Biochemist: The target is a galectin-related protein-like sequence from Syngnathinae: MAAEQSAARTQRKKWKSSSEKSKVNMSQQEVQTHLAVPFRGDITGGLHPGKKVVIFAVLDSHPDRFYMALTCGCGTIREPPPDVALELCVRFKERQVLRRACVKGGWGAADCAVPFFPFIQGQPFKMEVQCQHAGFLVFLDGQRLFHFHHRVAPLHLVDTLWVRGSVAISKLA

The starting design is a 75-residue minibinder: SREEARREGIRILERRLADARRDPDAADSLDGMGFMELRVRLADEGLIPDTGDEPKSNAEYIAQIEANLRRLRSQ

Predicted structure:
Amino acid sequence: MAAEQSAARTQRKKWKSSSEKSKVNMSQQEVQTHLAVPFRGDITGGLHPGKKVVIFAVLDSHPDRFYMALTCGCGTIREPPPDVALELCVRFKERQVLRRACVKGGWGAADCAVPFFPFIQGQPFKMEVQCQHAGFLVFLDGQRLFHFHHRVAPLHLVDTLWVRGSVAISKLA
Amino acid sequence: SREEARREGIRILERRLADARRDPDAADSLDGMGFMELRVRLADEGLIPDTGDEPKSNAEYIAQIEANLRRLRSQ
């Protein structure tokens, strides 16, 4: 009982800390390292074709899932929920990369197929998300992982990056 | 107020429950992130216990929502 209550309070503190740190400017963060996860940060000016988001991270030794999302606004408990331009979930047991968008509270069809599953437990990786005119092109360690057509517009409203799960962020650029 | 938080929590959780029943991937979405934030807010108000792991499946997500709704509705 005491150990269970202590573990729960540790998890609650972790989630509270993430909420309190959500005001960090993404474009100003290229020099910041070792950011707390769960992470929420601003993309100053939002997205446009030519913009990229680069995540340097390290997987936990025994990861289950990790998540990355690009959203219109930083609130997640609002009704209606904010539009989600791209959300991906890396599922280690299934060896899948689920990706979807949410428009006006409606989640679209998921795509899970990837040409390879490049995530190695305990290892660092570099994920690059390039915003192009037609969609997001996502690379892992320099290799193309998938393309995801834009379902949310206008792109400048997409101004928030989220990261959570079995991952530690080394640097954002 | 605490009562406003309770009523808003019920409203949000009812919508999330309906969505999760229709979407087998809801637990792996931003809705799941928002659920964890909501749990912290409700626990801060003393409305639900400050316990529980992050749900690892859609079935567990639904079960946690249902449990929290029962707690909120009983107050």
């Amino acid at each position: 009982m005491a150990a269970e209550q202590s573990a729960a309070r540790t998890q609650r503190k972790k989630w509270k800390s993430s909420s309190e740190k959500s005001k960090v400017n993404m474009s100003q963060q290229e020099v910041q390292t070792h950011l707390a996860v769960p992470f929420r940060g601003d993309i100053t000016g939002g997205l446009h074709p030519g913009k990229k988001v680069v995540i340097f991270a390290v997987l936990d030794s025994h990861p289950d899932r990790f998540y990355m999302a690009l959203t219109c606004g930083c609130g997640t408990i609002r009704e209606p929920p904010p539009d989600v331009a791209l959300e991906l979930c890396v599922r280690f047991k299934e060896r899948q990369v689920l990706r979807r968008a949410c428009v006006k509270g409606g989640w679209g069809a998921a795509d899970c197929a990837v040409p390879f599953f490049p995530f190695i437990q305990g290892q660092p990786f570099k994920m690059e998300v390039q915003c192009q005119h037609a969609g997001f092109l996502v690379f892992l360690d320099g290799q193309r992982l998938f393309h995801f057509h834009h379902r949310v517009a206008p792109l400048h409203l997409v101004d928030t990056l989220w990261v959570r799960g079995s991952v530690a962020i080394s640097k954002l650029a | 107020s605490r009562e406003e938080a309770r009523r808003e929590g019920i409203r949000i959780l009812e919508r999330r429950l309906a969505d999760a029943r229709r979407d087998p991937d809801a637990a792996d979405s931003l809705d799941g992130m928002g659920f964890m934030e909501l749990r912290v807010r409700l626990a801060d108000e003393g409305l639900i216990p400050d316990t529980g792991d992050e749900p690892k499946s859609n079935a567990e997500y639904i079960a946690q929502i249902e449990a929290n709704l029962r707690r909120l509705r009983s107050q």

Where do they meet?

Structural biologist: The target offers a sheet bearing arginines (R40, R65, R91, R100, R164) and aromatics (Y67, W162), flanked by a helix carrying R12 and W15 and loops carrying T76, I77, E79 and W107. The binder faces it mainly with helices 1 and 2 and the loop between them. All structures and outcomes here are computed predictions, untested by experiment.

Biochemist: The first trial is A43D, at a helix 2 alanine that grazes target R12. What happens?

Structural biologist: It is predicted to be tolerated. The aspartate forms a salt bridge with target R9, but such exposed pairs often add little. The start remains the working design.

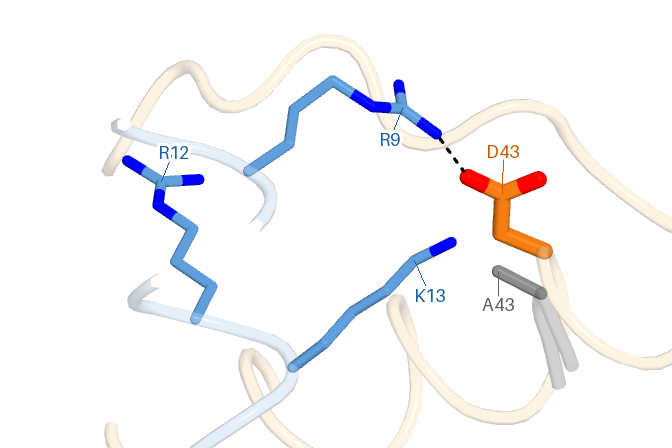
A43D beside target R9, R12 and K13, with the old side chain gray, the new one orange and target residues blue. Dashes in these pictures mark polar contacts in a single prediction; a bond that most other predictions lack is treated as absent in the text.

Biochemist: What about R15Q, D25V and A27I? Binder R15 pairs with target E79, D25 pairs with target R91 and rests on L98, and A27 brushes target Y67 and R164.

Structural biologist: Computed binding goes down sharply, and the binder cannot be placed reliably. Removing two salt bridges is a plausible cause, though the mutations cannot be separated.

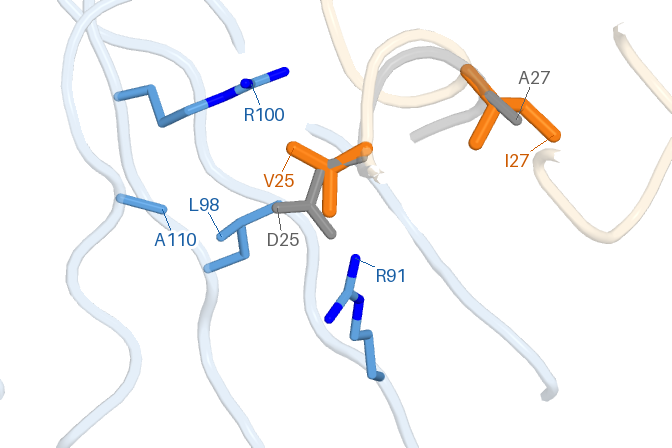
D25V and A27I with target R91, L98, R100 and A110.

Biochemist: And G32D, where helix 2 lightly touches target R164?

Structural biologist: Predicted affinity is lower, with no dependable pose. An acid near arginine looks attractive, but aspartate may fit poorly here.

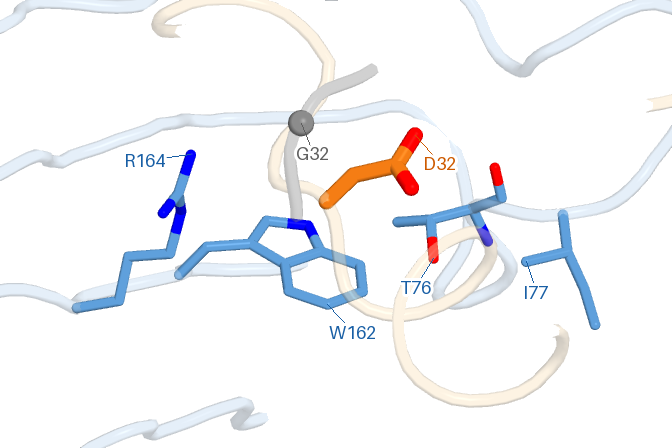
G32D with target T76, I77, W162 and R164.

Biochemist: Next come R16W, E45L and K56R. Binder R16 hydrogen-bonds to the backbone of target T76, E45 has no lasting contact, and K56 skims target R65.

Structural biologist: Computed binding holds level, so the working design stays. The tryptophan only grazes T76, the leucine finds no partner, and the arginine skims target D64 and R65. That hydrogen bond seems dispensable in this setting.

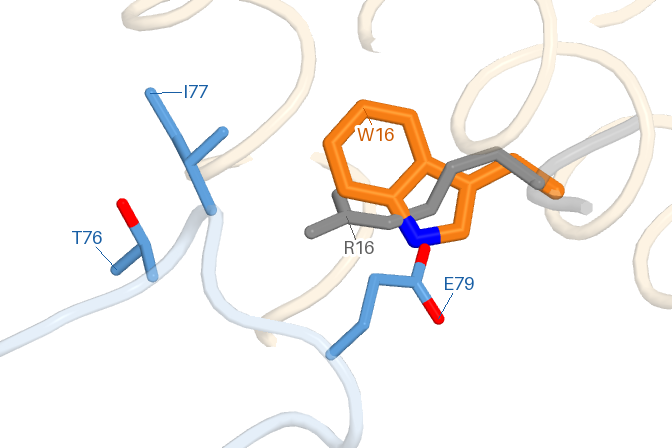
R16W with target T76, I77 and E79.

Biochemist: How do D19R, M33Y and D53G fare? Binder M33 lies against target W162 and R164, D53 brushes target Q11, and D19 has no steady partner.

Structural biologist: Predicted affinity is higher, and this becomes the working design. Binder Y33 keeps the methionine's contacts and adds target W15 and P38. Binder R19 reaches target W107, although near the like charge of R100. The broader aromatic surface may help, but no mutation earns sole credit.

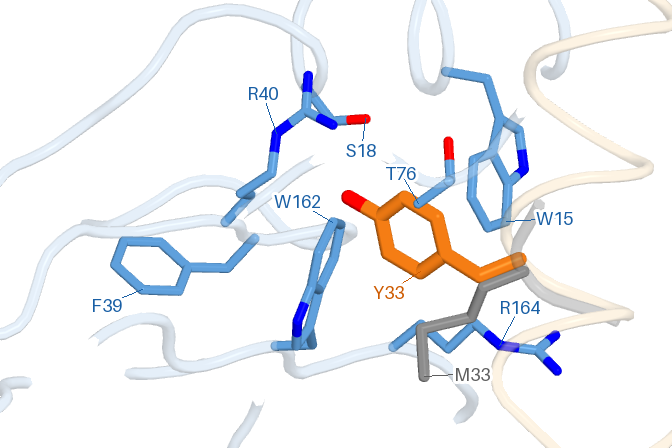
M33Y with target W15, S18, F39, R40, T76, W162 and R164.

Biochemist: What does E54L do? That loop glutamate pairs with target R164, and its backbone hydrogen-bonds to target Q11.

Structural biologist: It is predicted to be severely damaging, leaving the pose uncertain. Leucine cannot offset the arginine's charge, which probably matters.

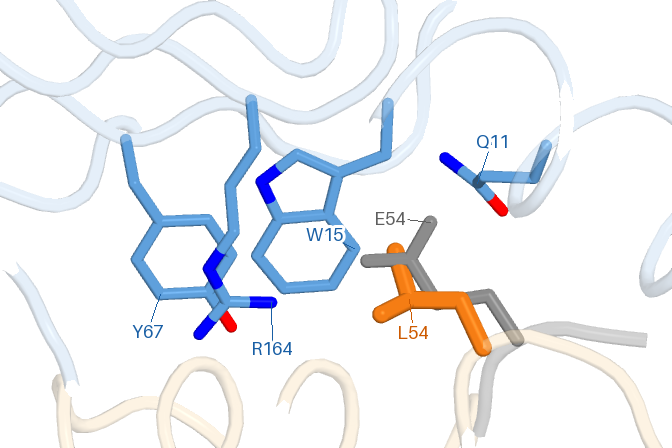
E54L with target Q11, W15, Y67 and R164.

Biochemist: Suppose the same glutamate changes by E54P, alongside R19A and G34A. Binder R19 touches target W107, and G34 grazes target T76 and I77.

Structural biologist: Computed binding goes down. Binder A34 settles against T76, but A19 and P54 lose their contacts. This fits a preference for acid at 54, though any of the three could contribute.

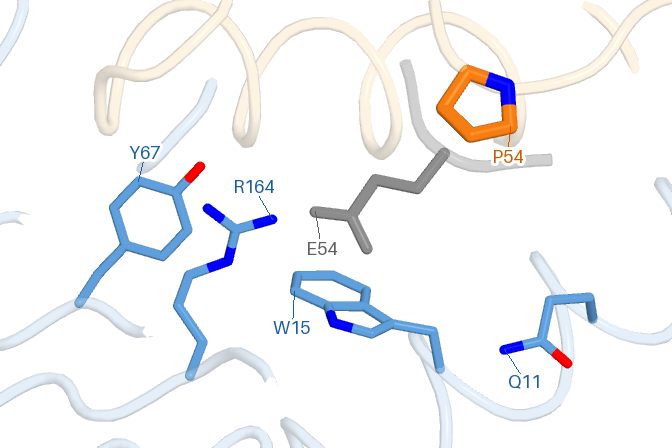
E54P with target Q11, W15, Y67 and R164.

Biochemist: And E37T? This helix 2 glutamate forms a salt bridge with target R40 and a hydrogen bond with T76.

Structural biologist: Predicted affinity is much lower, and no convincing pose emerges. Threonine is short and neutral, so it presumably cannot serve both partners.

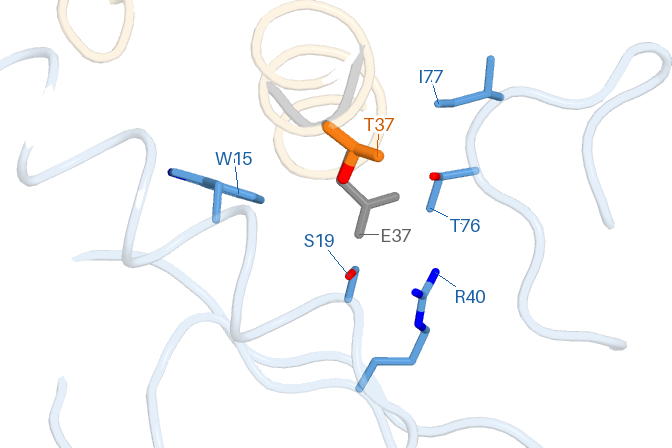
E37T with target W15, S19, R40, T76 and I77.

Biochemist: What about G34P, at the glycine beside target T76 and I77?

Structural biologist: That is predicted to be damaging. The proline makes no stable contact, and binder D28 loses its hold on target Y67. Proline lacks a backbone NH and may distort helix 2, shifting the preceding loop.

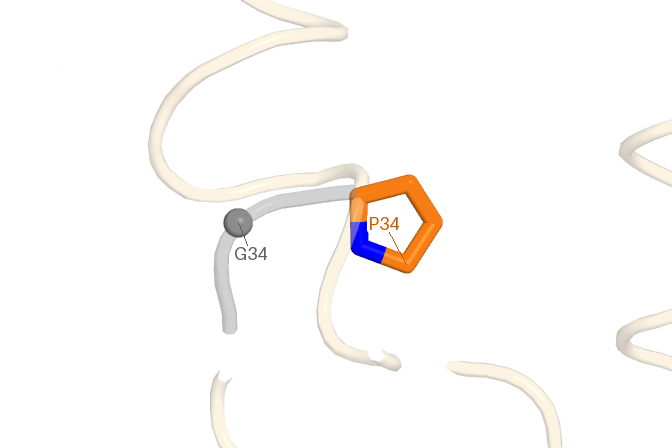
G34P in the binder.

Biochemist: Now R16K, D25E and L30N. Binder R16 engages target T76 and E79, and D25 engages R91 and L98. Binder L30 rests on target T76 and W162, with a backbone hydrogen bond to E87.

Structural biologist: Computed binding goes down, and the pose shifts. Binder K16 and E25 make no salt bridges, while N30 moves to target P81, C102 and W107. Preserving charge apparently does not preserve geometry, though losing the leucine could also be responsible.

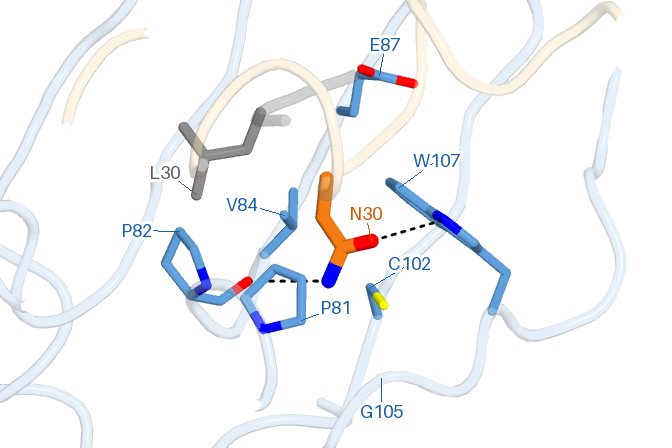
L30N with target P81, P82, V84, E87, C102, G105 and W107.

Biochemist: What of G9A, a helix 1 position with no steady target contact?

Structural biologist: Predicted affinity is much higher, making this the working design. The alanine has no steady contact either, but it favors helix more than glycine and may stabilize helix 1. Binder R19 leaves target R100 and W107 to pair with E79 in place of binder R15, while binder R16 gains a hydrogen bond to the backbone of target R78.

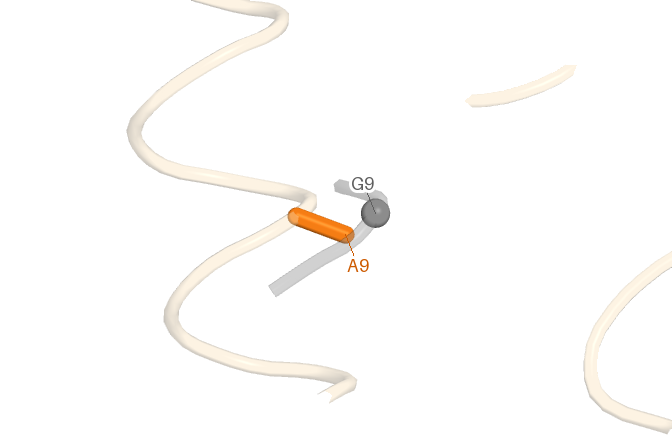
G9A in the binder.

Biochemist: And D25T alone, replacing the aspartate against target R91 and L98?

Structural biologist: Computed binding goes down steeply. Threonine merely brushes target R91 and R100, and the salt bridge is gone. Since the valine and glutamate variants also fell, albeit with other mutations, the site seems to want both aspartate's charge and its length.

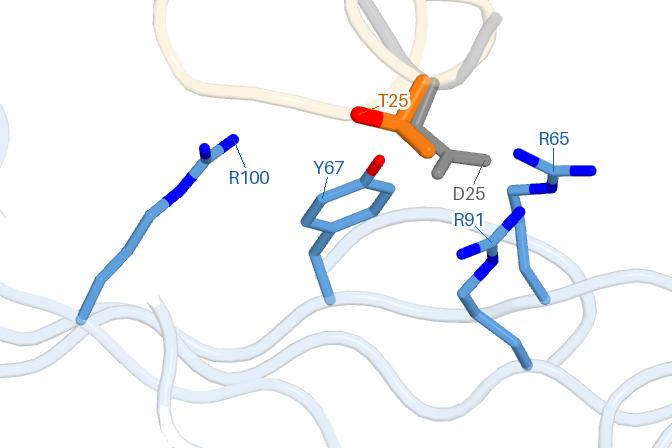
D25T with target R65, Y67, R91 and R100.

Biochemist: How about L30M, Y33W and L38M? Binder L30 contacts target E87 and W162, Y33 contacts W15, W162 and R164, and L38 contacts I77.

Structural biologist: They are predicted to be tolerated, but are not carried forward. Binder M30 adds target A69 and V84, W33 adds P38, F39, T76 and V163, and M38 keeps I77. Contacts lost elsewhere may cancel the extra packing.

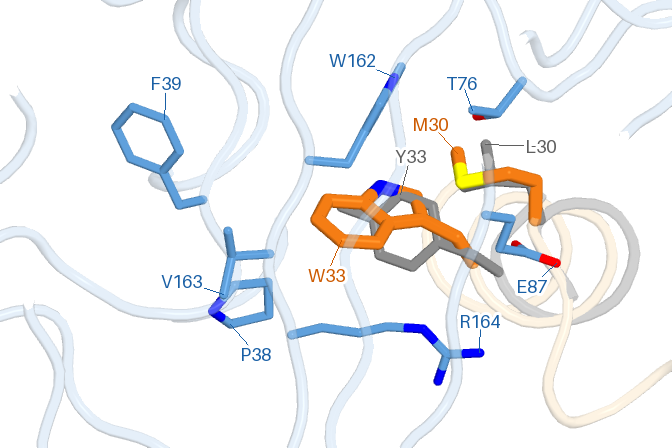
Y33W and L30M with target P38, F39, T76, E87, W162, V163 and R164.

Biochemist: Then G32S, M36N and R41M? Binder G32 now has no steady partner, M36 lies on target W15, and R41 grazes target I77.

Structural biologist: Computed binding goes up, giving a new working design. Binder S32 and N36 make no lasting contacts, but M41 nestles against target W15, S18 and I77. Binder E8 and L38 also reach W15. Methionine plausibly suits this nonpolar patch better than arginine, although its effect is not isolated.

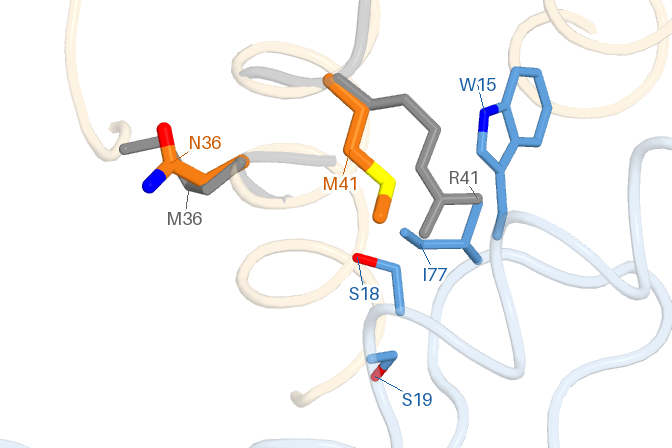
R41M and M36N with target W15, S18, S19 and I77.

Biochemist: What follows from A5E, R16H and M41R? Binder A5 touches target Q11 and W15, R16 holds the backbone of T76 and R78 and pairs with E79, and M41 fills the W15 patch.

Structural biologist: The set is predicted to be strongly damaging, and the pose moves. Binder E5 loses contact, H16 only skims target T76, and R41 only skims I77. Two new charges near W15 and the loss of arginine's hydrogen bonds could all contribute.

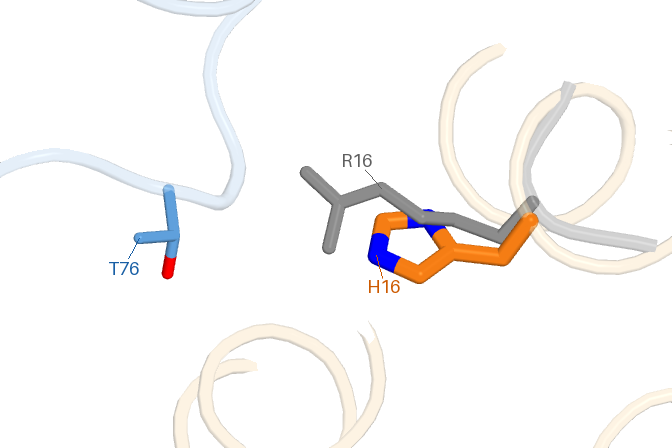
R16H with target T76.

Biochemist: And S29W, where a loop serine sits against target W107?

Structural biologist: Predicted affinity is far lower. The tryptophan touches much more, including target E87, L98, R100 and W107, but binder D25 loses its contact with L98 and its backbone hydrogen bond to R100. The bulky ring probably displaces that loop.

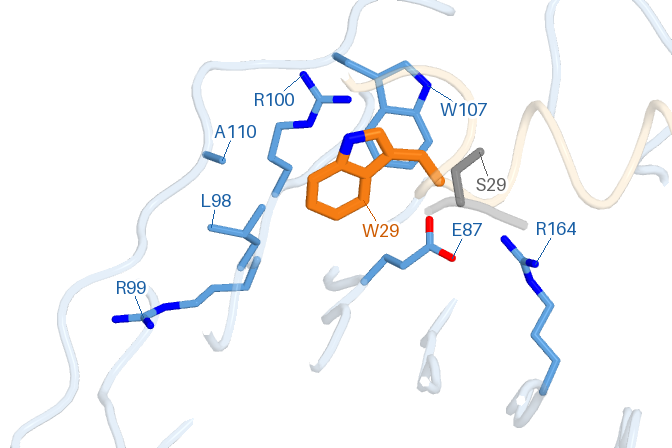
S29W with target E87, L98, R99, R100, W107, A110 and R164.

Biochemist: What about S29M, D31A and M41R? Binder S29 and D31 both touch target W107, D31 with a hydrogen bond, and M41 meets target W15, S18 and I77.

Structural biologist: Computed binding goes down a long way, with a different pose. Binder M29 lies against target P81, C102 and W107, A31 loses contact, and R41 scarcely reaches I77. Bulk at 29 may again be at fault, but the other mutations cloud that reading.

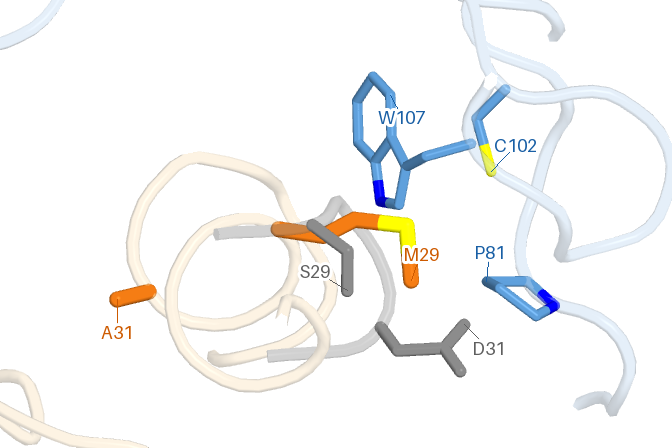
S29M and D31A with target P81, C102 and W107.

Biochemist: Which design comes out best overall?

Structural biologist: The one carrying G9A, D19R, G32S, M33Y, M36N, R41M and D53G. Its predicted affinity is far higher than the start's, and its interface is modelled with confidence: SREEARREAIRILERRLARARRDPDAADSLDSYGFNELRVMLADEGLIPDTGGEPKSNAEYIAQIEANLRRLRSQ

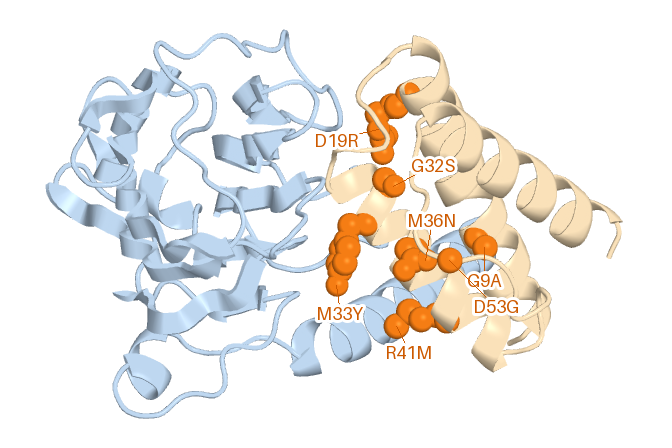
The final complex, with the target pale blue, the binder pale orange and side chains that differ from the start as orange spheres.

Biochemist: So what does this target want from a binder?

Structural biologist: The predictions favor acids placed precisely against its arginines. Single mutations support binder D25 at target R91, E37 at R40 and E54 at R164. Binder D23 at target R100 and D28 at R65 and R91 complete the pattern, though neither is varied. Target E79 takes the opposite charge, from binder R16 and R19.

They also favor an aromatic at binder 33 and a nonpolar residue at 30 against target W162, with binder L38 and M41 covering target W15 and I77. Binder 9 does better as alanine than glycine, probably by supporting its helix.

Avoid neutralizing those three tested acids, adding bulk at binder 29, or placing aspartate at 32 or proline at 34. Extra contacts alone do not ensure higher predicted affinity, especially when they displace existing ones.